The target is a stress responsive A/B barrel domain from Alcaligenaceae. Its binding site is a mostly helical surface with adjoining loops, and the binder was a 118-residue nanobody.

Target sequence: MIIHMVLFKFEEPVTADFEETVEYHCEQIRQHCEGVILFDLKKNFSDRAGGFVYALSSIFKDVESLEKYQPHPVHEELKKYLNNFPGQRVVYDGELGADSLVTPL

Starting nanobody: QVQLVEYGGGSVQAGGYLRLSCVASGSTFRIGTMGWYRQAPGKERELVASIIDSGRKHYADSVKGRFTISRDNAKNTVYLQMNSLKPEDTAVYYCAALKKKNSGDIYWGQGTQVTVSS

Numbering runs sequentially along each chain, not by an antibody scheme. All structures and binding effects here came from computational prediction, not from laboratory tests.

In the starting model, the nanobody's CDR2 lay against target Tyr24, Glu27 and Gln31, while CDR1 reached Gln28, Gln31 and His32. CDR3 ran along target residues 30 to 34 and on to His72 and Pro73. Every mutation was in the nanobody, and each mutant was compared with the parent, meaning the best design up to that point.

## Mutant 1

The grip of the H58Y/D105E mutant on the target was predicted to stay about the same. In CDR2, tyrosine packed against target Tyr24 as histidine had, one ring replacing another. Position 105 in CDR3 had no steady contact with either acid. A few contacts appeared elsewhere, including a salt bridge from framework Lys64 to target Asp17, but the parent was kept.

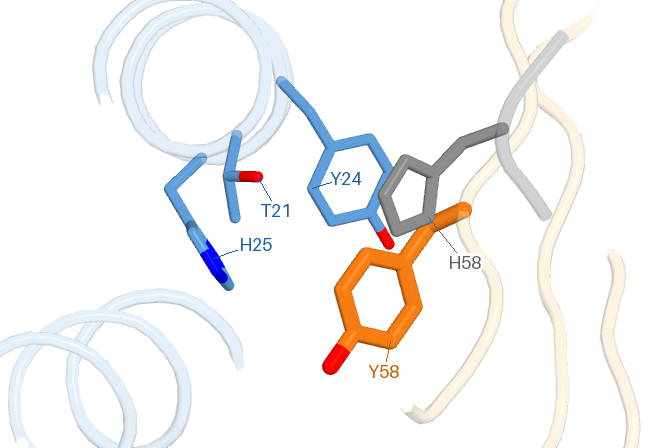
H58Y near target Thr21, Tyr24 and His25, with the old side chain gray, the new one orange and target residues blue. Dashes in these pictures mark polar contacts in a single prediction; the text goes by what most predictions agree on, which may be fewer bonds.

## Mutant 2

There was reason to expect that G32S, T33D and H58F would make binding weaker, and the mutant had no reliable docked position. In the parent's CDR1, Gly32 only grazed the target, but Thr33 hydrogen-bonded to target Gln28, Gln31 and His32. Aspartate cannot donate a hydrogen bond as threonine does, which may have mattered more than the ring swap at 58.

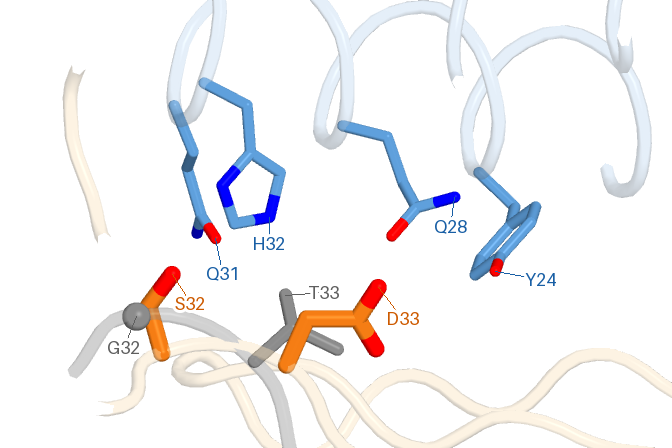
T33D and G32S beside target Tyr24, Gln28, Gln31 and His32.

## Mutant 3

Together, G32H, R56L and H58M probably impaired binding severely, according to the model, which could not place the nanobody with confidence. Arg56 in CDR2 had formed a salt bridge with target Glu27, something leucine cannot do. The mutant also gave up the ring facing target Tyr24 and added bulk at Gly32, so several causes were possible.

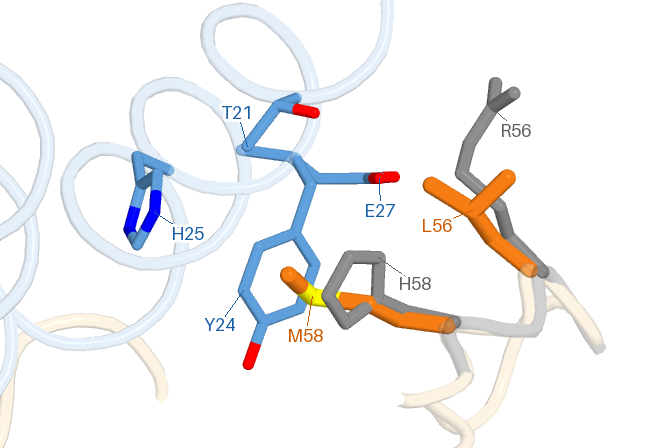
H58M and R56L laid onto the parent's pose, with target Thr21, Tyr24, His25 and Glu27.

## Mutant 4

With H58Y and S103P introduced, the prediction was steady binding. Tyr58 packed on target Thr21 as well as Tyr24, while proline in CDR3 only brushed target Glu34 and His72, like the serine before it. Neighbouring Asn102 lost its side-chain hydrogen bond to target His72, perhaps offsetting small gains elsewhere. The parent stayed.

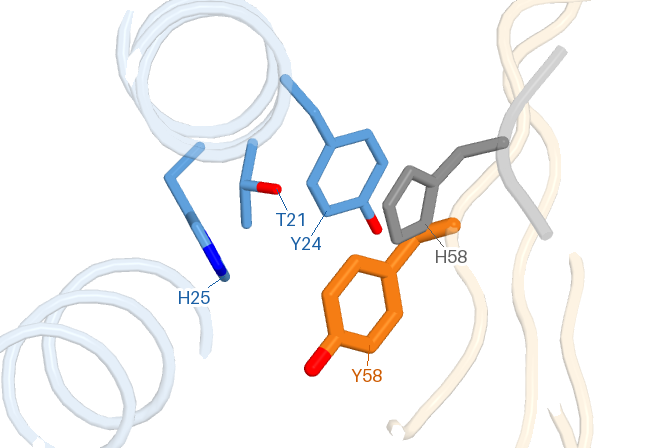
H58Y alongside target Thr21, Tyr24 and His25.

## Mutant 5

The S50L/R56L mutant's grip was predicted to loosen, and no dependable complex emerged. Ser50 in CDR2 had sat at the edge of contact with target Tyr24, where leucine may have been too large. The salt bridge from Arg56 to target Glu27 was also removed again, this time with different company.

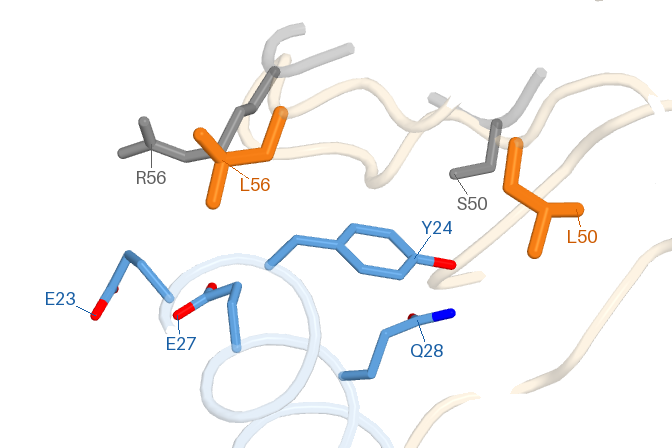
R56L and S50L near target Glu23, Tyr24, Glu27 and Gln28.

## Mutant 6

K101E with I106Y was expected to make binding weaker, and the binding position became uncertain. Lys101 in CDR3 had hydrogen-bonded to the backbone of target Arg30 and Cys33 and packed against Glu34. Backbone carbonyls at the end of a helix suit a positive donor, so glutamate was plausibly a poor match. Replacing Ile106, which rested on target Pro73, may also have contributed.

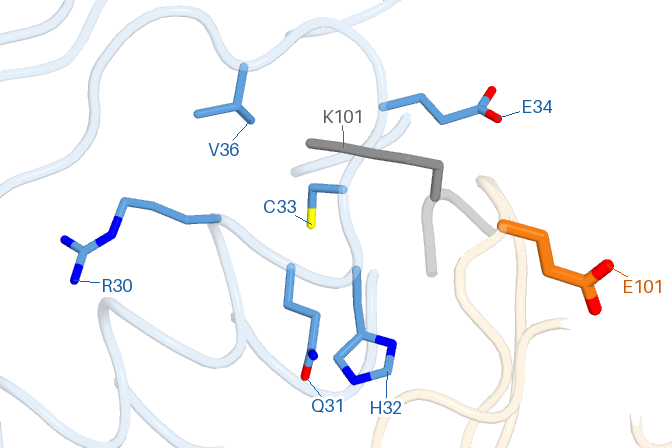
K101E beside target Arg30, Gln31, His32, Cys33, Glu34 and Val36.

## Mutant 7

The combination of I52M, K100D and S103N probably improved binding, going by the prediction. The longer, flexible Met52 in CDR2 kept isoleucine's packing on target Glu27 and Gln31 and added Gln28. Lys100 had merely leaned on target Gln31, whereas Asp100 hydrogen-bonded to it and made a backbone hydrogen bond with His32. Asn103 only skimmed target Lys68 and His72.

Elsewhere, Arg56 gained contacts with target Tyr24 and the Glu20 backbone, and Lys101 lost one backbone hydrogen bond. No single mutation could be credited, and all three went into the new parent.

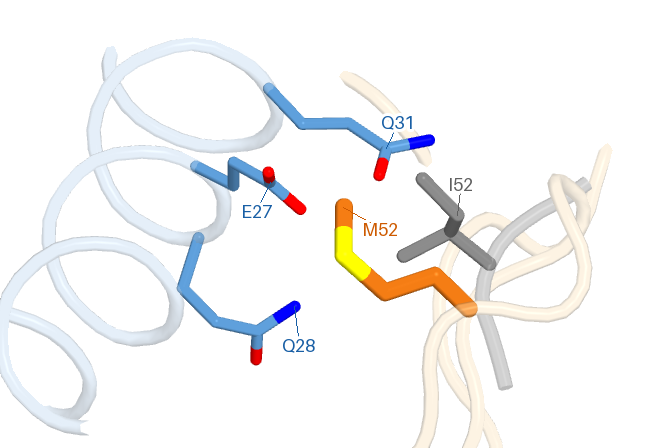
I52M against target Glu27, Gln28 and Gln31.

## Mutant 8

Introducing D100E and K101Y gave much looser predicted binding, with no trustworthy placement. Glutamate kept the charge of Asp100, but its extra carbon may have spoiled the hydrogen bond to target Gln31. Tyrosine put a broad, neutral ring where the slender Lys101 had reached the target backbone.

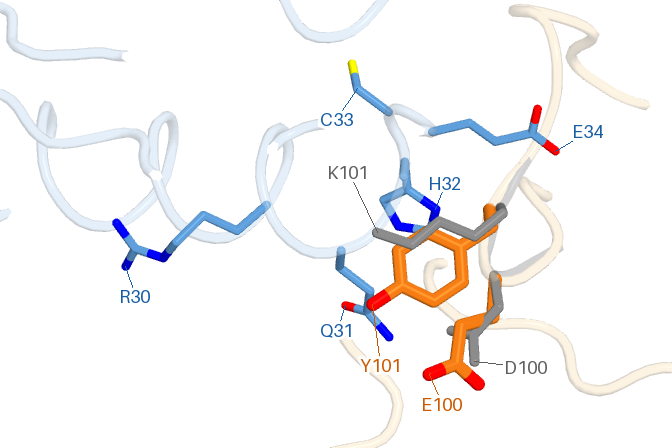
K101Y and D100E beside target Arg30, Gln31, His32, Cys33 and Glu34.

## Mutant 9

The grip of the S50F/K101H mutant loosened sharply in the prediction, which found no convincing arrangement. In this parent, Ser50 hydrogen-bonded to target Tyr24, and phenylalanine offered bulk without a hydroxyl. Histidine is shorter than lysine and mostly uncharged, so it was unlikely to reproduce the bonds to target Arg30, Gln31 and Cys33.

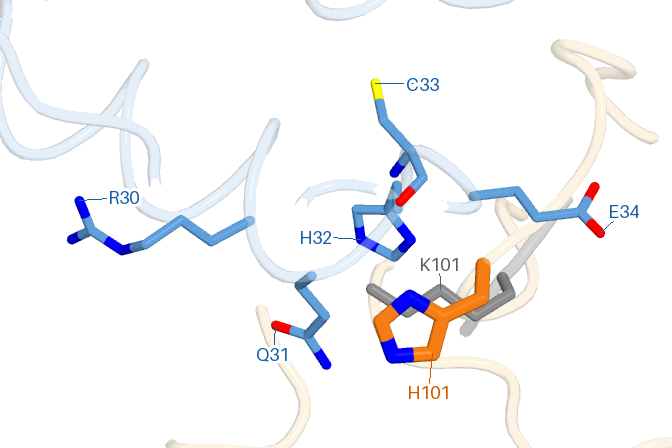
K101H facing target Arg30, Gln31, His32, Cys33 and Glu34.

## Mutant 10

There was reason to expect that R30S, T33D and H58F would make binding far weaker, and the docking was again unreliable. The nanobody's Arg30 in CDR1 had no steady target contact to lose. The other two mutations repeated those in mutant 2. Disturbing Thr33's hydrogen bonds to target Gln28 and His32 seemed the likelier cause, though T33D was never tried without H58F.

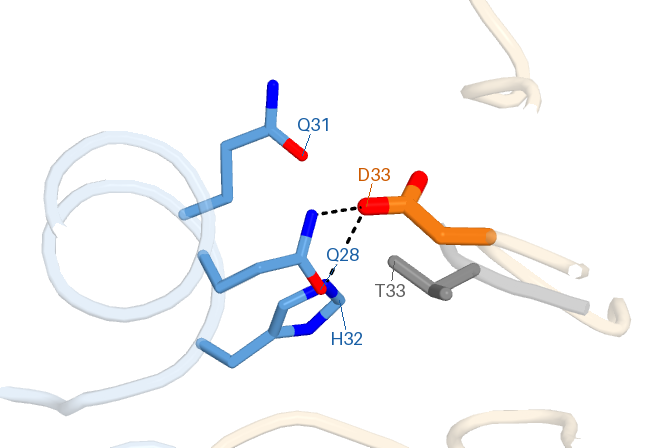
T33D near target Gln28, Gln31 and His32.

## Mutant 11

G32Y plus N102L probably impaired binding badly, as modelled, leaving no well-defined complex. Asn102 had linked two parts of the site, bonding to target His32 through its backbone and to His72 through both backbone and side chain. Leucine is similar in size but lacks the polar amide. Tyrosine in place of the nanobody's Gly32 could also have crowded the interface.

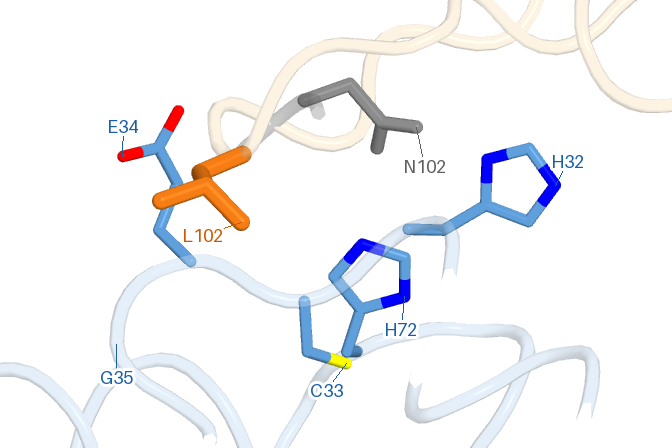
N102L laid onto the parent's pose, with target His32, Cys33, Glu34, Gly35 and His72.

## Mutant 12

With D100T and N102P, the model pointed to much looser binding. Thr100 packed on target Gln31 without aspartate's hydrogen bonds. Pro102, which has neither a backbone NH nor a polar side chain, lost the bonds to target His32 and His72 and only grazed Glu34. Lys101 shifted too, trading its bond to the target Cys33 backbone for one to Val36. The loop's polar network appeared to have largely come apart.

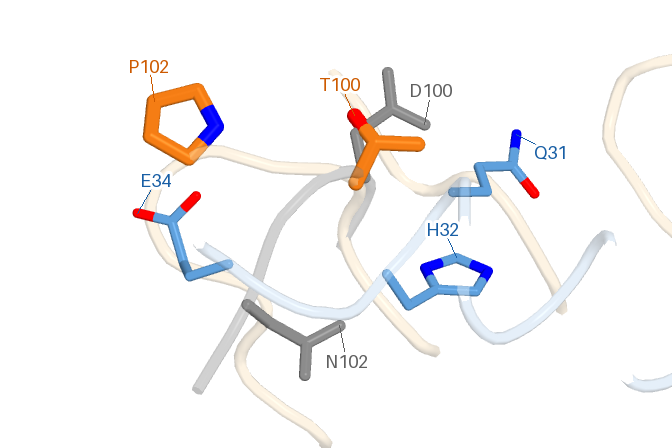
N102P and D100T near target Gln31, His32 and Glu34, with the parent laid onto the mutant's pose.

## Mutant 13

The F29S/L98I mutant's grip was predicted to tighten. Position 29 in CDR1 had no steady target contact before or after, and Ile98 in CDR3 packed on target His32 just as leucine had. Asn103 gained a hydrogen bond to target Lys68, while Lys101 and Asn102 lost some contacts. These changes did not clearly explain the gain. Both mutations were carried forward.

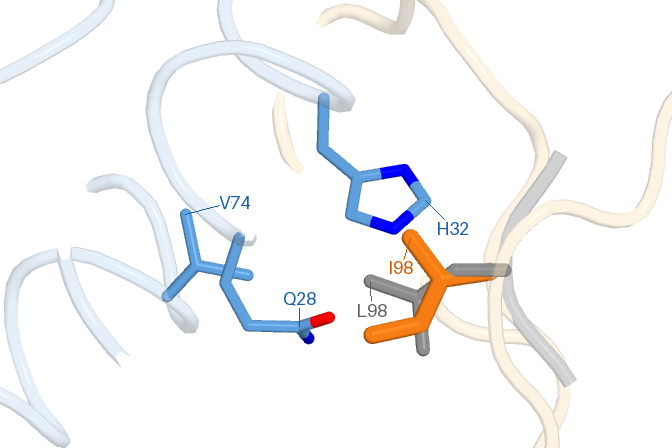
L98I near target Gln28, His32 and Val74.

## Mutant 14

I98V and N103F were expected to make binding much weaker, and the model settled on no clear position. Valine is one carbon smaller than isoleucine and may have packed less well against target His32. Phenylalanine could not keep Asn103's hydrogen bond to target Lys68, but serine and proline had been tolerated here, so its bulk was the more plausible problem.

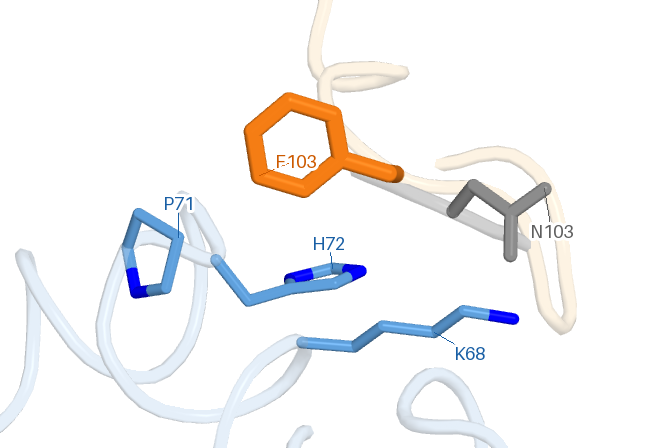
N103F beside target Lys68, Pro71 and His72.

## Mutant 15

By the model's estimate, D100I, G104Q and I106F probably impaired binding. Ile100 replaced hydrogen bonds to target Gln31 and His32 with simple packing on Gln31, and Gln104 lost glycine's backbone hydrogen bond to target His72. Phe106 extended its packing from target Pro73 to Glu77, and the framework made new contacts, but Met52 and Arg56 each lost one. Added hydrophobic surface apparently did not compensate for the missing polar bonds.

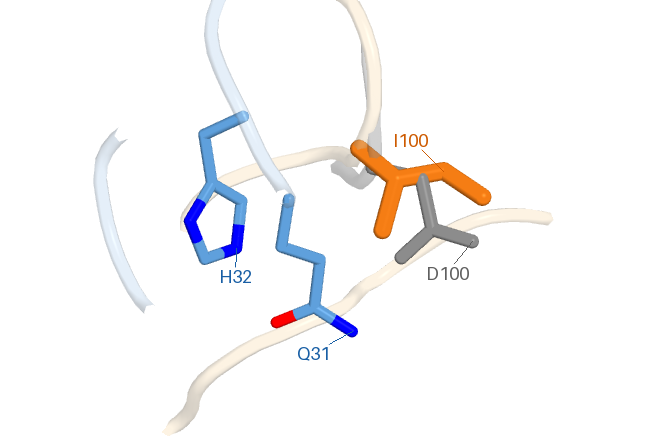
D100I next to target Gln31 and His32.

## Mutant 16

Introducing H58Y and N103P led to tighter predicted binding, and this mutant became the parent. Tyr58 kept the packing on target Tyr24. Pro103 gave up the hydrogen bond to target Lys68 but packed on both Lys68 and Glu34, and Asn102 regained its backbone bond to target His72. Proline may have steadied the loop. The same two residues had made no predicted difference in mutant 4, so their value seemed to depend on the mutations acquired since.

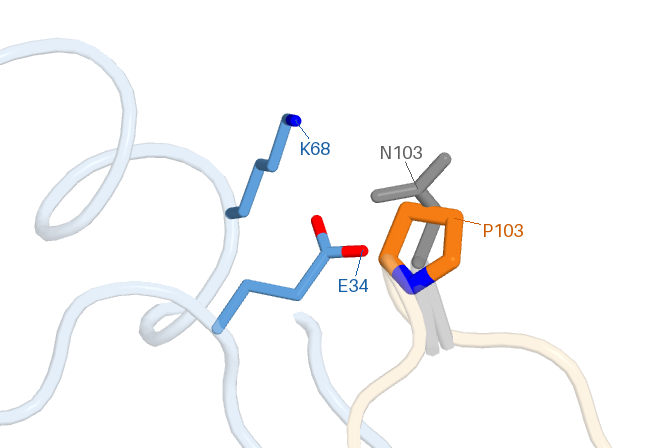
N103P near target Glu34 and Lys68.

## Mutant 17

The grip of the Y58I/I98L mutant was predicted to loosen. Ile58 still packed on target Tyr24 and also touched His25, while Leu98 kept the contact with target His32. Pro103 lost its packing on target Glu34. With so little changed in the contacts, the cause was unclear, though a flat ring may suit Tyr24 better and the reversal at 98 may have undone an earlier gain.

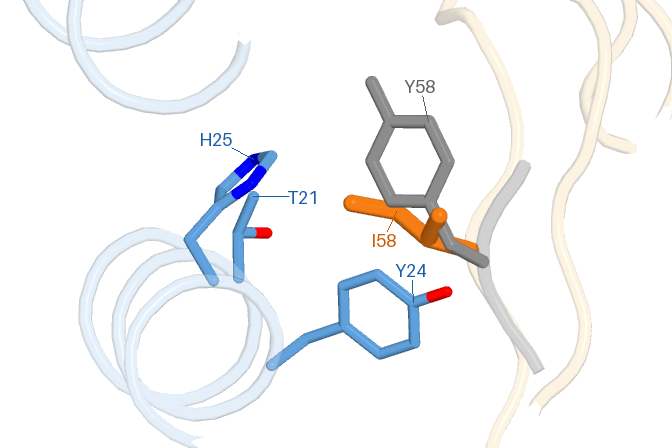
Y58I beside target Thr21, Tyr24 and His25.

## Mutant 18

There was reason to expect that G32A and K101P would make binding far weaker, and no credible complex was found. Proline removed both the backbone NH of Lys101 and its long charged side chain, leaving little to bond with target Arg30, Gln31 and Cys33. Alanine added only a methyl group to the nanobody's Gly32, but its effect was not tested separately.

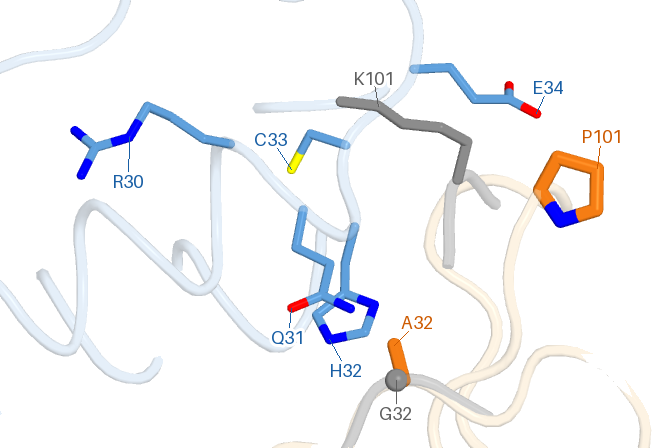
K101P and G32A laid onto the parent's pose, with target Arg30, Gln31, His32, Cys33 and Glu34.

## What the target wants

The best design was mutant 16, which carried F29S, I52M, H58Y, L98I, K100D and S103P relative to the start. It had a confidently modelled interface and was predicted to bind far better than the starting nanobody.

Final sequence: QVQLVEYGGGSVQAGGYLRLSCVASGSTSRIGTMGWYRQAPGKERELVASIMDSGRKYYADSVKGRFTISRDNAKNTVYLQMNSLKPEDTAVYYCAAIKDKNPGDIYWGQGTQVTVSS

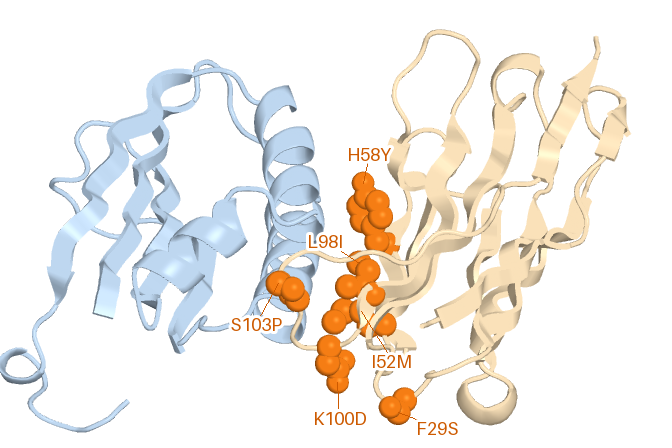
The final complex, with the target pale blue, the nanobody pale orange and side chains that differ from the start shown as orange spheres.

The predictions favored a hydrogen-bond network around target residues 30 to 34 and His72. On the nanobody, that meant threonine at 33, a short acid at 100, lysine at 101 reaching the target backbone, and asparagine at 102 bridging His32 and His72. Isoleucine at 98 packed on target His32, and proline at 103 rested against Glu34 and Lys68. Along the helix bearing target Tyr24 and Glu27, they favored a small hydroxyl at nanobody position 50, methionine at 52, arginine at 56 for the salt bridge, and a ring at 58.

The predictions argued against replacing Lys101 or Asn102, putting an acid at 33, removing the charge at 56, enlarging Gly32 or Ser50, or placing a bulky ring at 103. Since every mutant combined several mutations, these preferences were inferred from patterns. Most broadly, mutants that traded polar contacts for hydrophobic side chains were predicted to bind less well.